# Nanobody design against an archaeal Roadblock/LAMTOR2 domain protein

The starting design is a 122-residue nanobody (VHH), and the model cannot settle on how it sits on its target, an archaeal Roadblock/LAMTOR2 domain-containing protein. All structures and binding outcomes here are computed, not measured.

Target sequence: MTTKAELYLKALSDLEKSTGDVISTAIITHDGLIMASTKSDIMHRETFAAYGAATFKRADETIEELTGDNIDTLLYESKTKRVVTVRAGEYALLIVLTGKNVNIGMVLMNAQNTALKIKEL

Starting nanobody: QVQLQESGGGLVQAGGSLRLSCAASGTFRGIEASGWYRQAPGKERELVAGISSDGSTYYADSVKGRFTISRDNAKNTVYLQMNSLKPEDTAVYYCAVVALYSKGFYYFNMYWGQGTQVTVSS

Modelled complex:
């Protein structure tokens, strides 16, 4: 019997295989608790999740205050790195950390596809 | 904003071929990626094939070797050549585009076509 955790990990693994230059992925709760992650460094993994959820929440609150709408996808970049966070159903967020050797549009399309899979689990 | 016009769907017998087209028009700085998703009844929408602005491509495992995505930049049109069609390819196929905008800053919006039905009979 395949556990939900194994299905989450498969979705993340598939995302990493289909998307170049992926550094880390995680499925987290809106409160920043890890549901699944591909990164084995637990310190970076927990920090990634906690700050990722907090950043998404703040962005969502900002857009809601300004427009009355809610965000589905959040993207931000440094000079060398890119983070994409996607709402994955009611309870989860998908977070993807990449370098910049992959086209941003393909990261967005693959992340959206993975979020759709997660939503249905 | 971007408008997407899909064409090329229809009914075809197993083993046959179809070519889907999606023409993008409207205001945008550029198209960062284009692709095709599909949704069969009772199933989740899934990404079938994608092509990025740098020419790199993506294919779902279920269609590798049978489907080919391509684009004509002069026409802002993306194509999906579907060969060796199987009944399990039956679905509504949606064109999707990630468009880049510039207005003092850069941002992306994802746009969807209306969907075109592909039905593969055995």
């Amino acid at each position: 019997m395949t556990t939900k955790a194994e299905l989450y990990l498969k979705a993340l693994s598939d995302l990493e295989k289909s998307t170049g230059d992926v550094i880390s992925t995680a499925i987290i709760t809106h409160d920043g608790l890890i549901m699944a992650s591909t990164k084995s460094d637990i310190m970076h993994r927990e920090t990634f999740a906690a700050y990722g959820a907090a950043t998404f929440k703040r962005a969502d609150e900002t857009i809601e205050e300004l427009t009355g709408d809610n965000i589905d996808t959040l993207l931000y970049e440094s000079k060398t790195k890119r983070v994409v966070t996607v709402r994955a159903g009611e309870y989860a967020l998908l977070i993807v950390l990449t370098g910049k050797n992959v086209n941003i549009g393909m990261v967005l399309m693959n992340a959206q596809n993975t979020a759709l899979k997660i939503k249905e689990l | 904003q971007v408008q997407l016009q899909e064409s090329g769907g229809g009914l075809v017998q197993a083993g046959g071929s179809l070519r889907l087209s999606c023409a993008a028009s409207g205001t945008f700085r550029g198209i960062e990626a284009s692709g095709w998703y599909r949704q069969a009844p009772g199933k989740e929408r899934e990404l079938v094939a994608g092509i990025s602005s740098d020419g790199s491509t993506y294919y779902a495992d279920s269609v590798k070797g049978r489907f080919t995505i391509s684009r004509d930049n002069a026409k802002n049109t993306v194509y999906l050549q579907m060969n060796s069609l199987k009944p399990e390819d039956t679905a509504v196929y949606y064109c999707a585009v990630v468009a880049l905008y510039s207005k003092g800053f850069y941002y992306f919006n994802m746009y969807w076509g209306q969907g075109t039905q592909v039905t593969v009979s055995s």

Residues are numbered sequentially along each chain, not by an antibody scheme. Every change is in the binder, and each mutant is compared with the parent sequence, meaning the best design so far.

Mutant 1. S34T in CDR1 and S53P in CDR2 push predicted binding downward. Threonine adds a methyl branch, and proline stiffens the backbone while removing a hydroxyl. Neither parent nor mutant has a reliable pose, so contacts cannot explain the loss.

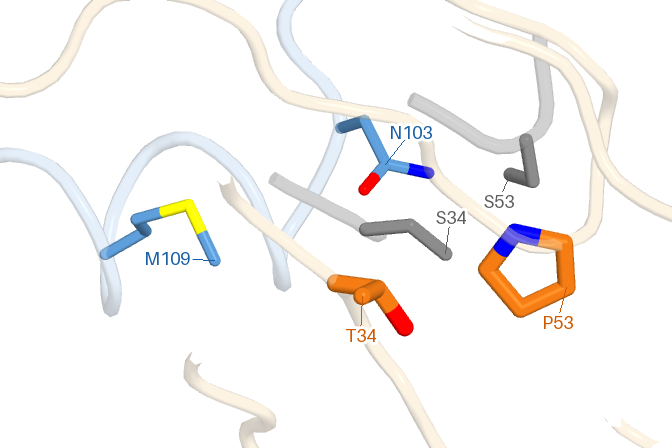
S34T and S53P near target N103 and M109, with old side chains in gray, new ones in orange and target residues in blue. Each close-up shows one of several predicted models, with close polar atoms joined by dashes; the text follows the consensus of the predictions, so the two can differ.

Mutant 2. Carrying S56V in CDR2 and Y106R in CDR3, the binder is expected to attach more firmly. A small polar residue becomes hydrophobic and an aromatic one becomes positively charged. The binder now has a defined pose, but neither new side chain touches the target consistently, so any effect is probably indirect. Both changes enter the parent sequence.

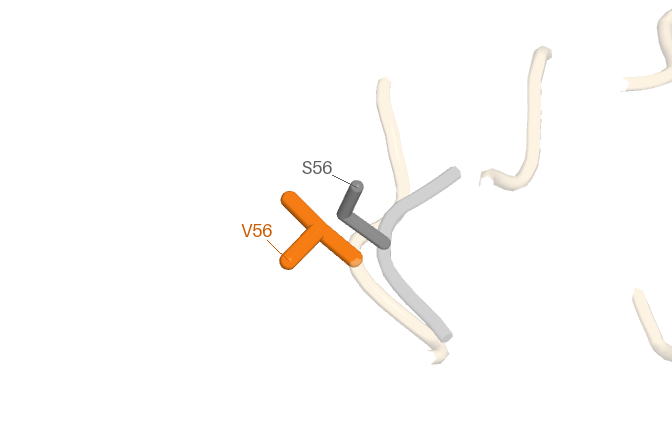
S56V, with no target residue close enough to draw.

Mutant 3. With S34T and the CDR3 change M110N in place, the binder is predicted to fall far below the parent sequence. In the parent, S34 grazes target M109, while M110 packs against target M109 and Q112. The mutant has no reliable pose. Asparagine is shorter and more polar than methionine and may give up useful packing, but the two changes cannot be separated.

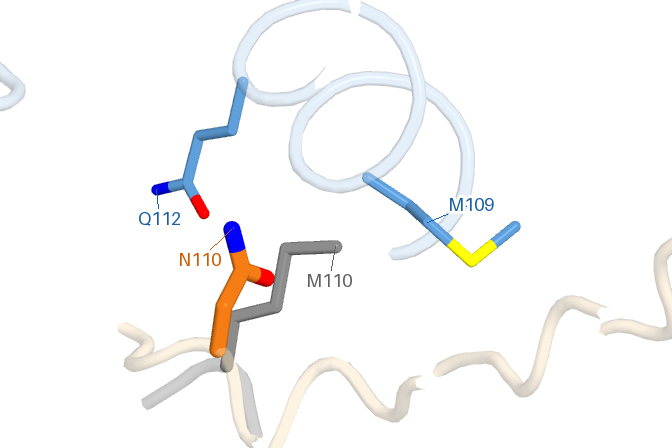
M110N overlaid on the parent's pose, with target M109 and Q112.

Mutant 4. Relative to the parent sequence, G50F and Y58F in CDR2 make a much poorer predicted binder. G50 lies at the edge of contact with target M106 and M109, and Y58 rests on that same M106. The mutant finds no settled pose. A ring replacing glycine could crowd the methionines, though losing the tyrosine hydroxyl may also matter.

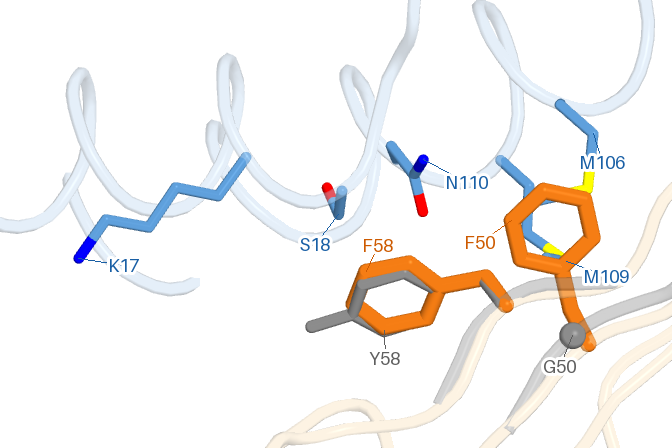
G50F and Y58F overlaid on the parent's pose, with target K17, S18, M106, M109 and N110.

Mutant 5. As long as I51L and S52D are included in CDR2, the binder is expected to outbind the parent sequence. L51 brushes target M106 as isoleucine did, and D52 lies against target N103 as serine did. The gains appear elsewhere: framework R45 hydrogen-bonds to target N113, and V98 in CDR3 packs on target G105. The pair may seat the binder better, and both are carried forward.

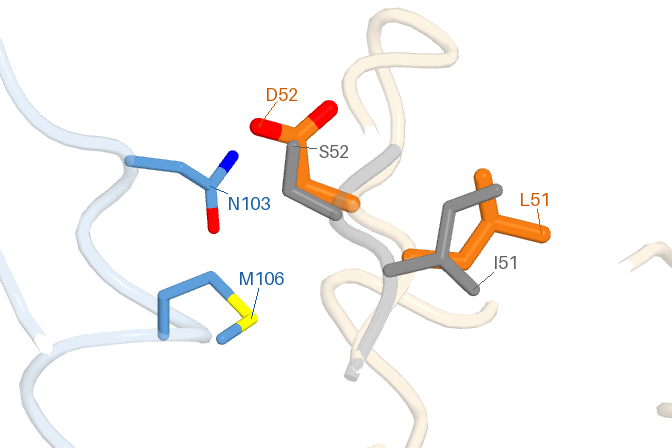
S52D and I51L beside target N103 and M106.

Mutant 6. What Y107V and M110N do in CDR3 is reduce predicted binding. Position 107 has no lasting target contact with either side chain. The binder's new N110 hydrogen-bonds to target Q112 and the backbone of target L108, and keeps the packing on Q112 but not on target M109. The polar bonds may not repay that loss, or Y107 may help shape the loop.

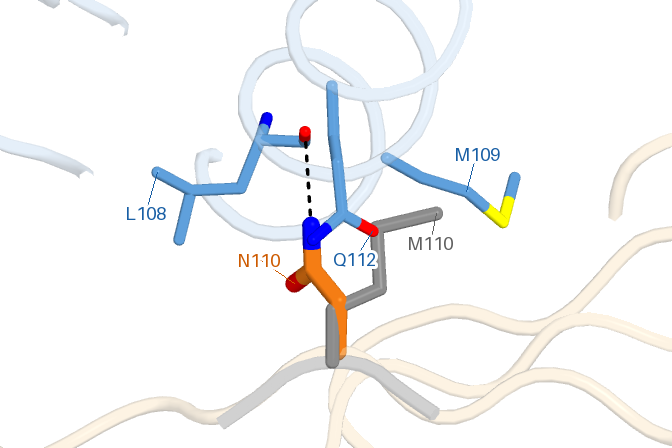
M110N with target L108, M109 and Q112.

Mutant 7. D52S, R106Y and M110N together push predicted binding sharply downward. The first two restore starting residues, undoing part of each earlier gain. In the parent, D52 touches target N103, R106 has no steady partner, and M110 lies on target M109 and Q112. The mutant has no dependable pose, and no single change can be blamed.

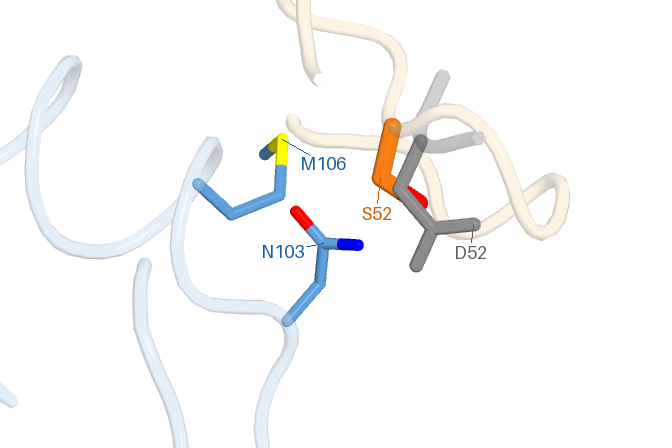
D52S beside target N103 and M106.

Mutant 8. Carrying Y107V and N109K in CDR3, the binder is expected to attach far less firmly. Neither position holds the target in the parent, and the new lysine only skims target D69. The pose shifts, bringing binder A33 and L47 onto target M109 and binder F108 onto target L75. In exchange, A33 leaves target M106, and the hydrogen bonds from binder E32 to target N103 and binder Y37 to target N110 break. Residues outside the interface may thus influence how the binder sits.

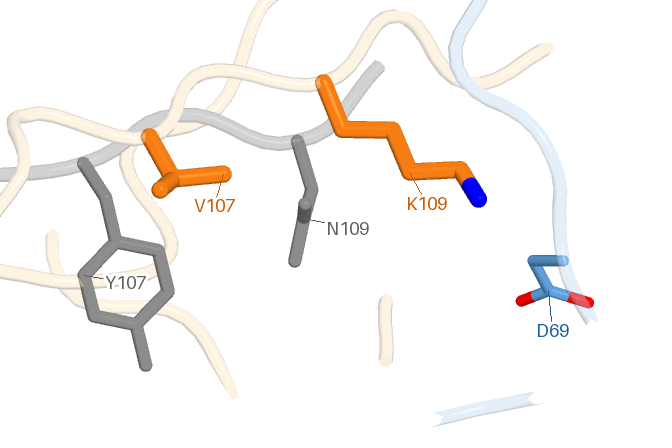
Y107V and N109K near target D69, with the parent overlaid on the new pose.

Mutant 9. With Y101L and N109K in CDR3, the binder is predicted to underperform the parent sequence. Neither position contacts the target steadily, before or after. Binder R106 gains a salt bridge to target E77, but Y37 and R45 lose their hydrogen bonds to target N110 and N113, and A96 comes off target M109. The new charge pair apparently does not make up for these losses.

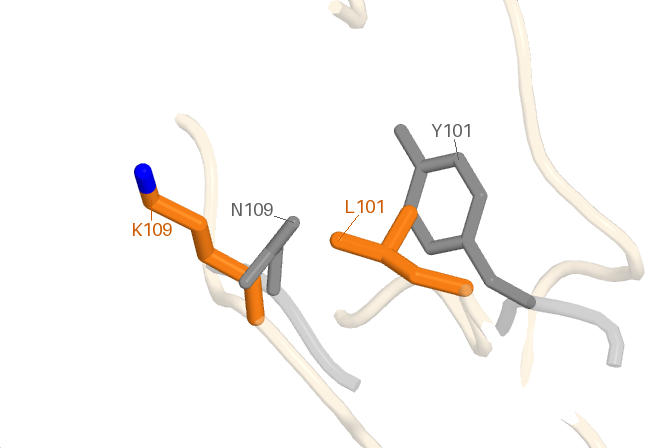
N109K and Y101L, with no target residue close enough to draw.

Mutant 10. Relative to the parent sequence, A96S and V98A in CDR3 make a much weaker predicted binder. Both original residues pack on target M109. The polar S96 hardly reaches it, and the smaller A98 keeps only the contact with target G105. The pose moves, and binder Y37 loses its bond to target N110. New packing by binder L47 and F108 does not rescue the mutant, nor does separating the like charges of binder E44 and target D14. Target M109 seems to need close nonpolar neighbors here.

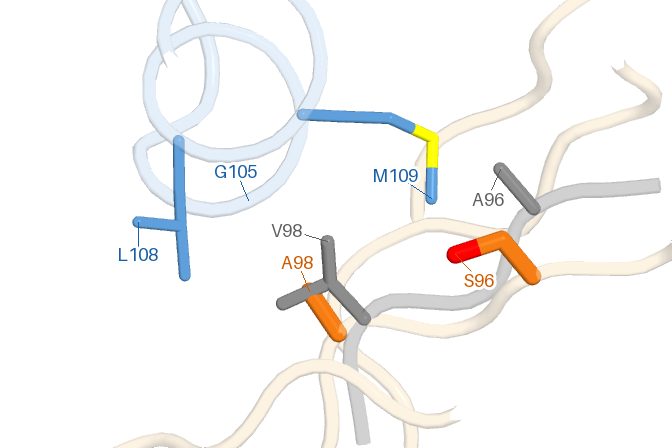
V98A and A96S with target G105, L108 and M109.

Mutant 11. As long as S34T and the CDR2 change S53H are included, the binder is expected to track the parent sequence closely. T34 adds a glancing contact with target M106 to the one with M109. H53 hydrogen-bonds to target N103, which serine only brushed, and the backbone of binder R45 bonds to target N113. The extra contacts bring no clear benefit, and the parent stays.

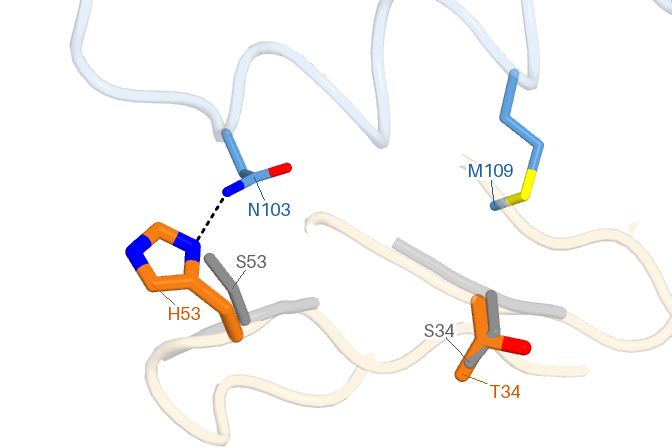
S34T and S53H with target N103 and M109.

Mutant 12. What E32L in CDR1 and G50N and Y58D in CDR2 do is greatly reduce predicted binding. E32 hydrogen-bonds to target N103 and packs along target N103, I104 and G105, while G50 and Y58 border target M106. No reliable pose remains. Leucine cannot make that hydrogen bond, and the other changes put polar groups beside a hydrophobic methionine, so any of them could contribute.

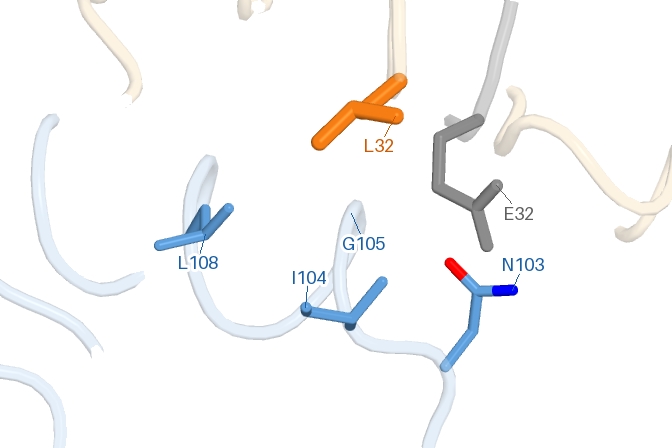
E32L with target N103, I104, G105 and L108.

Mutant 13. D52A in CDR2, with V98F and M110N in CDR3, pushes predicted binding far downward. A52 only skims target N103, G105 and M106. The bulky F98 leaves target G105 and spreads over target L108, M109 and Q112. Binder N110 loses target M109, keeps Q112 and makes a backbone hydrogen bond to target D72. In the shifted pose, binder D54 bonds to target N103 in place of E32, and A33 leaves target M106. The ring may be too large for the original fit, though it is not tested alone.

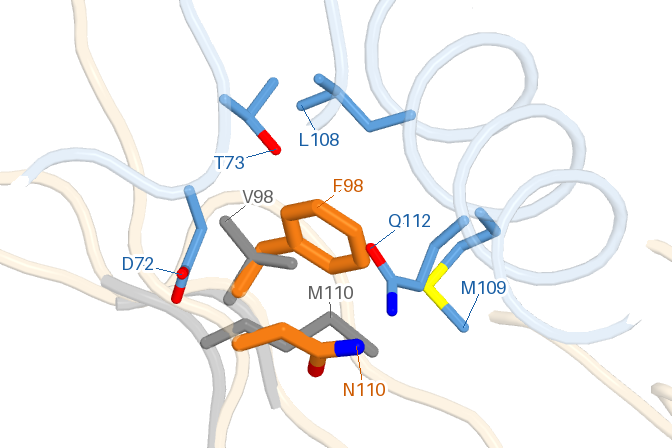
V98F and M110N with target D72, T73, L108, M109 and Q112, the parent overlaid on the new pose.

Mutant 14. Carrying S34T and M110N, the binder is expected to attach much less firmly. This repeats mutant 3 on a parent that now includes L51 and D52. Again S34 and M110 both border target M109, and again the mutant has no settled pose. S34T is tolerated in mutant 11, so M110N or the combination is the likelier cause.

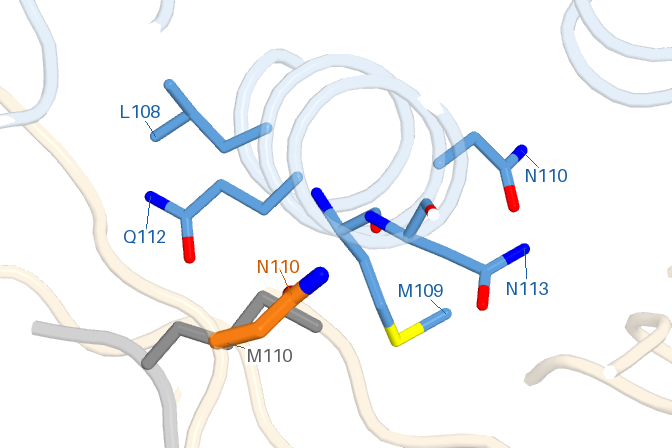
M110N overlaid on the parent's pose, with target L108, M109, N110, Q112 and N113.

Mutant 15. With E32K, G50W and Y58F in place, the binder is predicted to trail the parent sequence badly. Lysine reverses the charge of the residue bonded to target N103, while tryptophan adds great bulk beside target M106, where Y58 also packs. The model finds no dependable pose. Every replacement of G50 has failed, though always alongside a change at Y58.

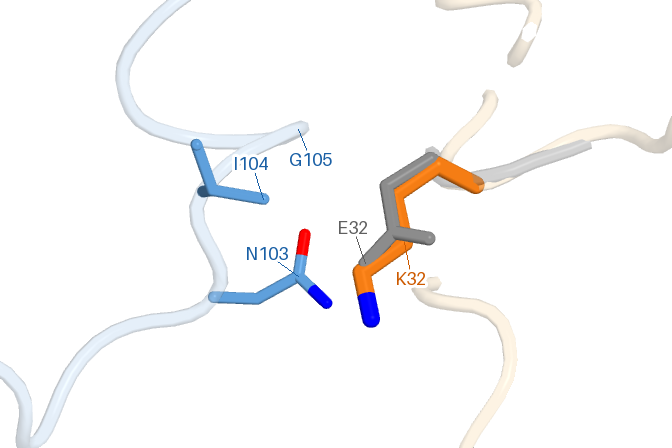
E32K overlaid on the parent's pose, with target N103, I104 and G105.

Mutant 16. Relative to the parent sequence, A33Y in CDR1 with F108Y and M110N in CDR3 makes a far better predicted binder. Y33 keeps alanine's contacts with target G105 and M106 and extends to target M109. Y108 packs on target I104 and L108 as phenylalanine did. Binder N110 hydrogen-bonds to the backbone of target L108 while keeping the packing on target M109 and Q112.

Elsewhere, framework W112 reaches target M109, and the R45 backbone bonds to target N113 and K117. Binder E32 loses its contact with target G105, and Y37 loses its packing on target N113 and its bond to the backbone of target M109. Fuller coverage of that methionine may explain why M110N is accommodated here, but none of the changes is isolated. All three are kept.

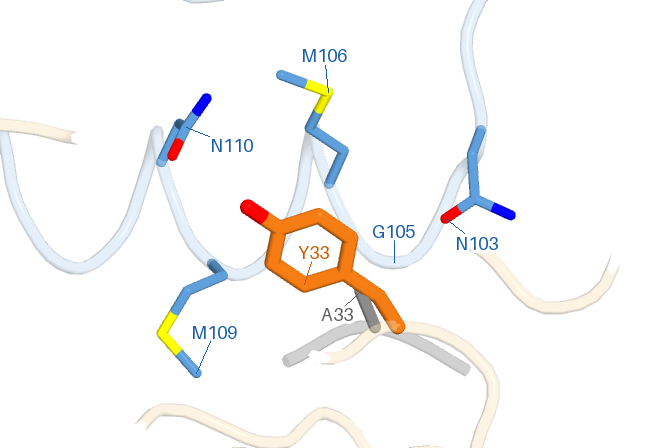
A33Y with target N103, G105, M106, M109 and N110.

Mutant 16 is the best design overall, combining A33Y, I51L, S52D, S56V, Y106R, F108Y and M110N. It is predicted to bind far better than the start, with a confidently modelled interface.

Final nanobody: QVQLQESGGGLVQAGGSLRLSCAASGTFRGIEYSGWYRQAPGKERELVAGLDSDGVTYYADSVKGRFTISRDNAKNTVYLQMNSLKPEDTAVYYCAVVALYSKGFRYYNNYWGQGTQVTVSS

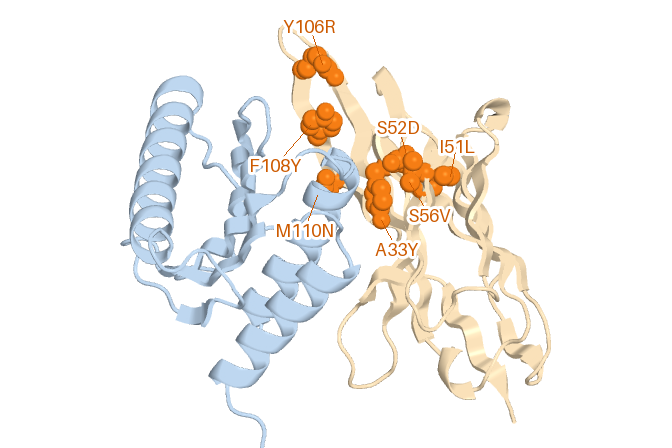
The final complex, with the target in pale blue, the binder in pale orange and side chains that differ from the start as orange spheres.

## What this target wants from a binder

The predictions favor a binder that covers the helical stretch from target I104 to K117, centered on M109. Small nonpolar side chains at binder positions 96 and 98 pack on this methionine, along with the aromatic Y33, Y37 and W112. Further aromatic rings suit position 58, against target M106, and position 108, against target I104 and L108.

Around this core, the predictions favor polar partners. Binder E32 hydrogen-bonds to target N103, with D52 packed alongside. Framework Y37, W112 and R45 bond to target N110, Q112 and N113 respectively, and framework E44 and L47 rest on target K117 and S18. Asparagine at binder position 110 is favored only in the company of Y33 and Y108.

The predictions disfavor mutants that replace E32, D52 or the G50 and Y58 pair, resize V98, or introduce N109K, although each was tested only with other changes. Extra hydrogen bonds or salt bridges are not enough in themselves, and the favored designs preserve the packing around target M106 and M109.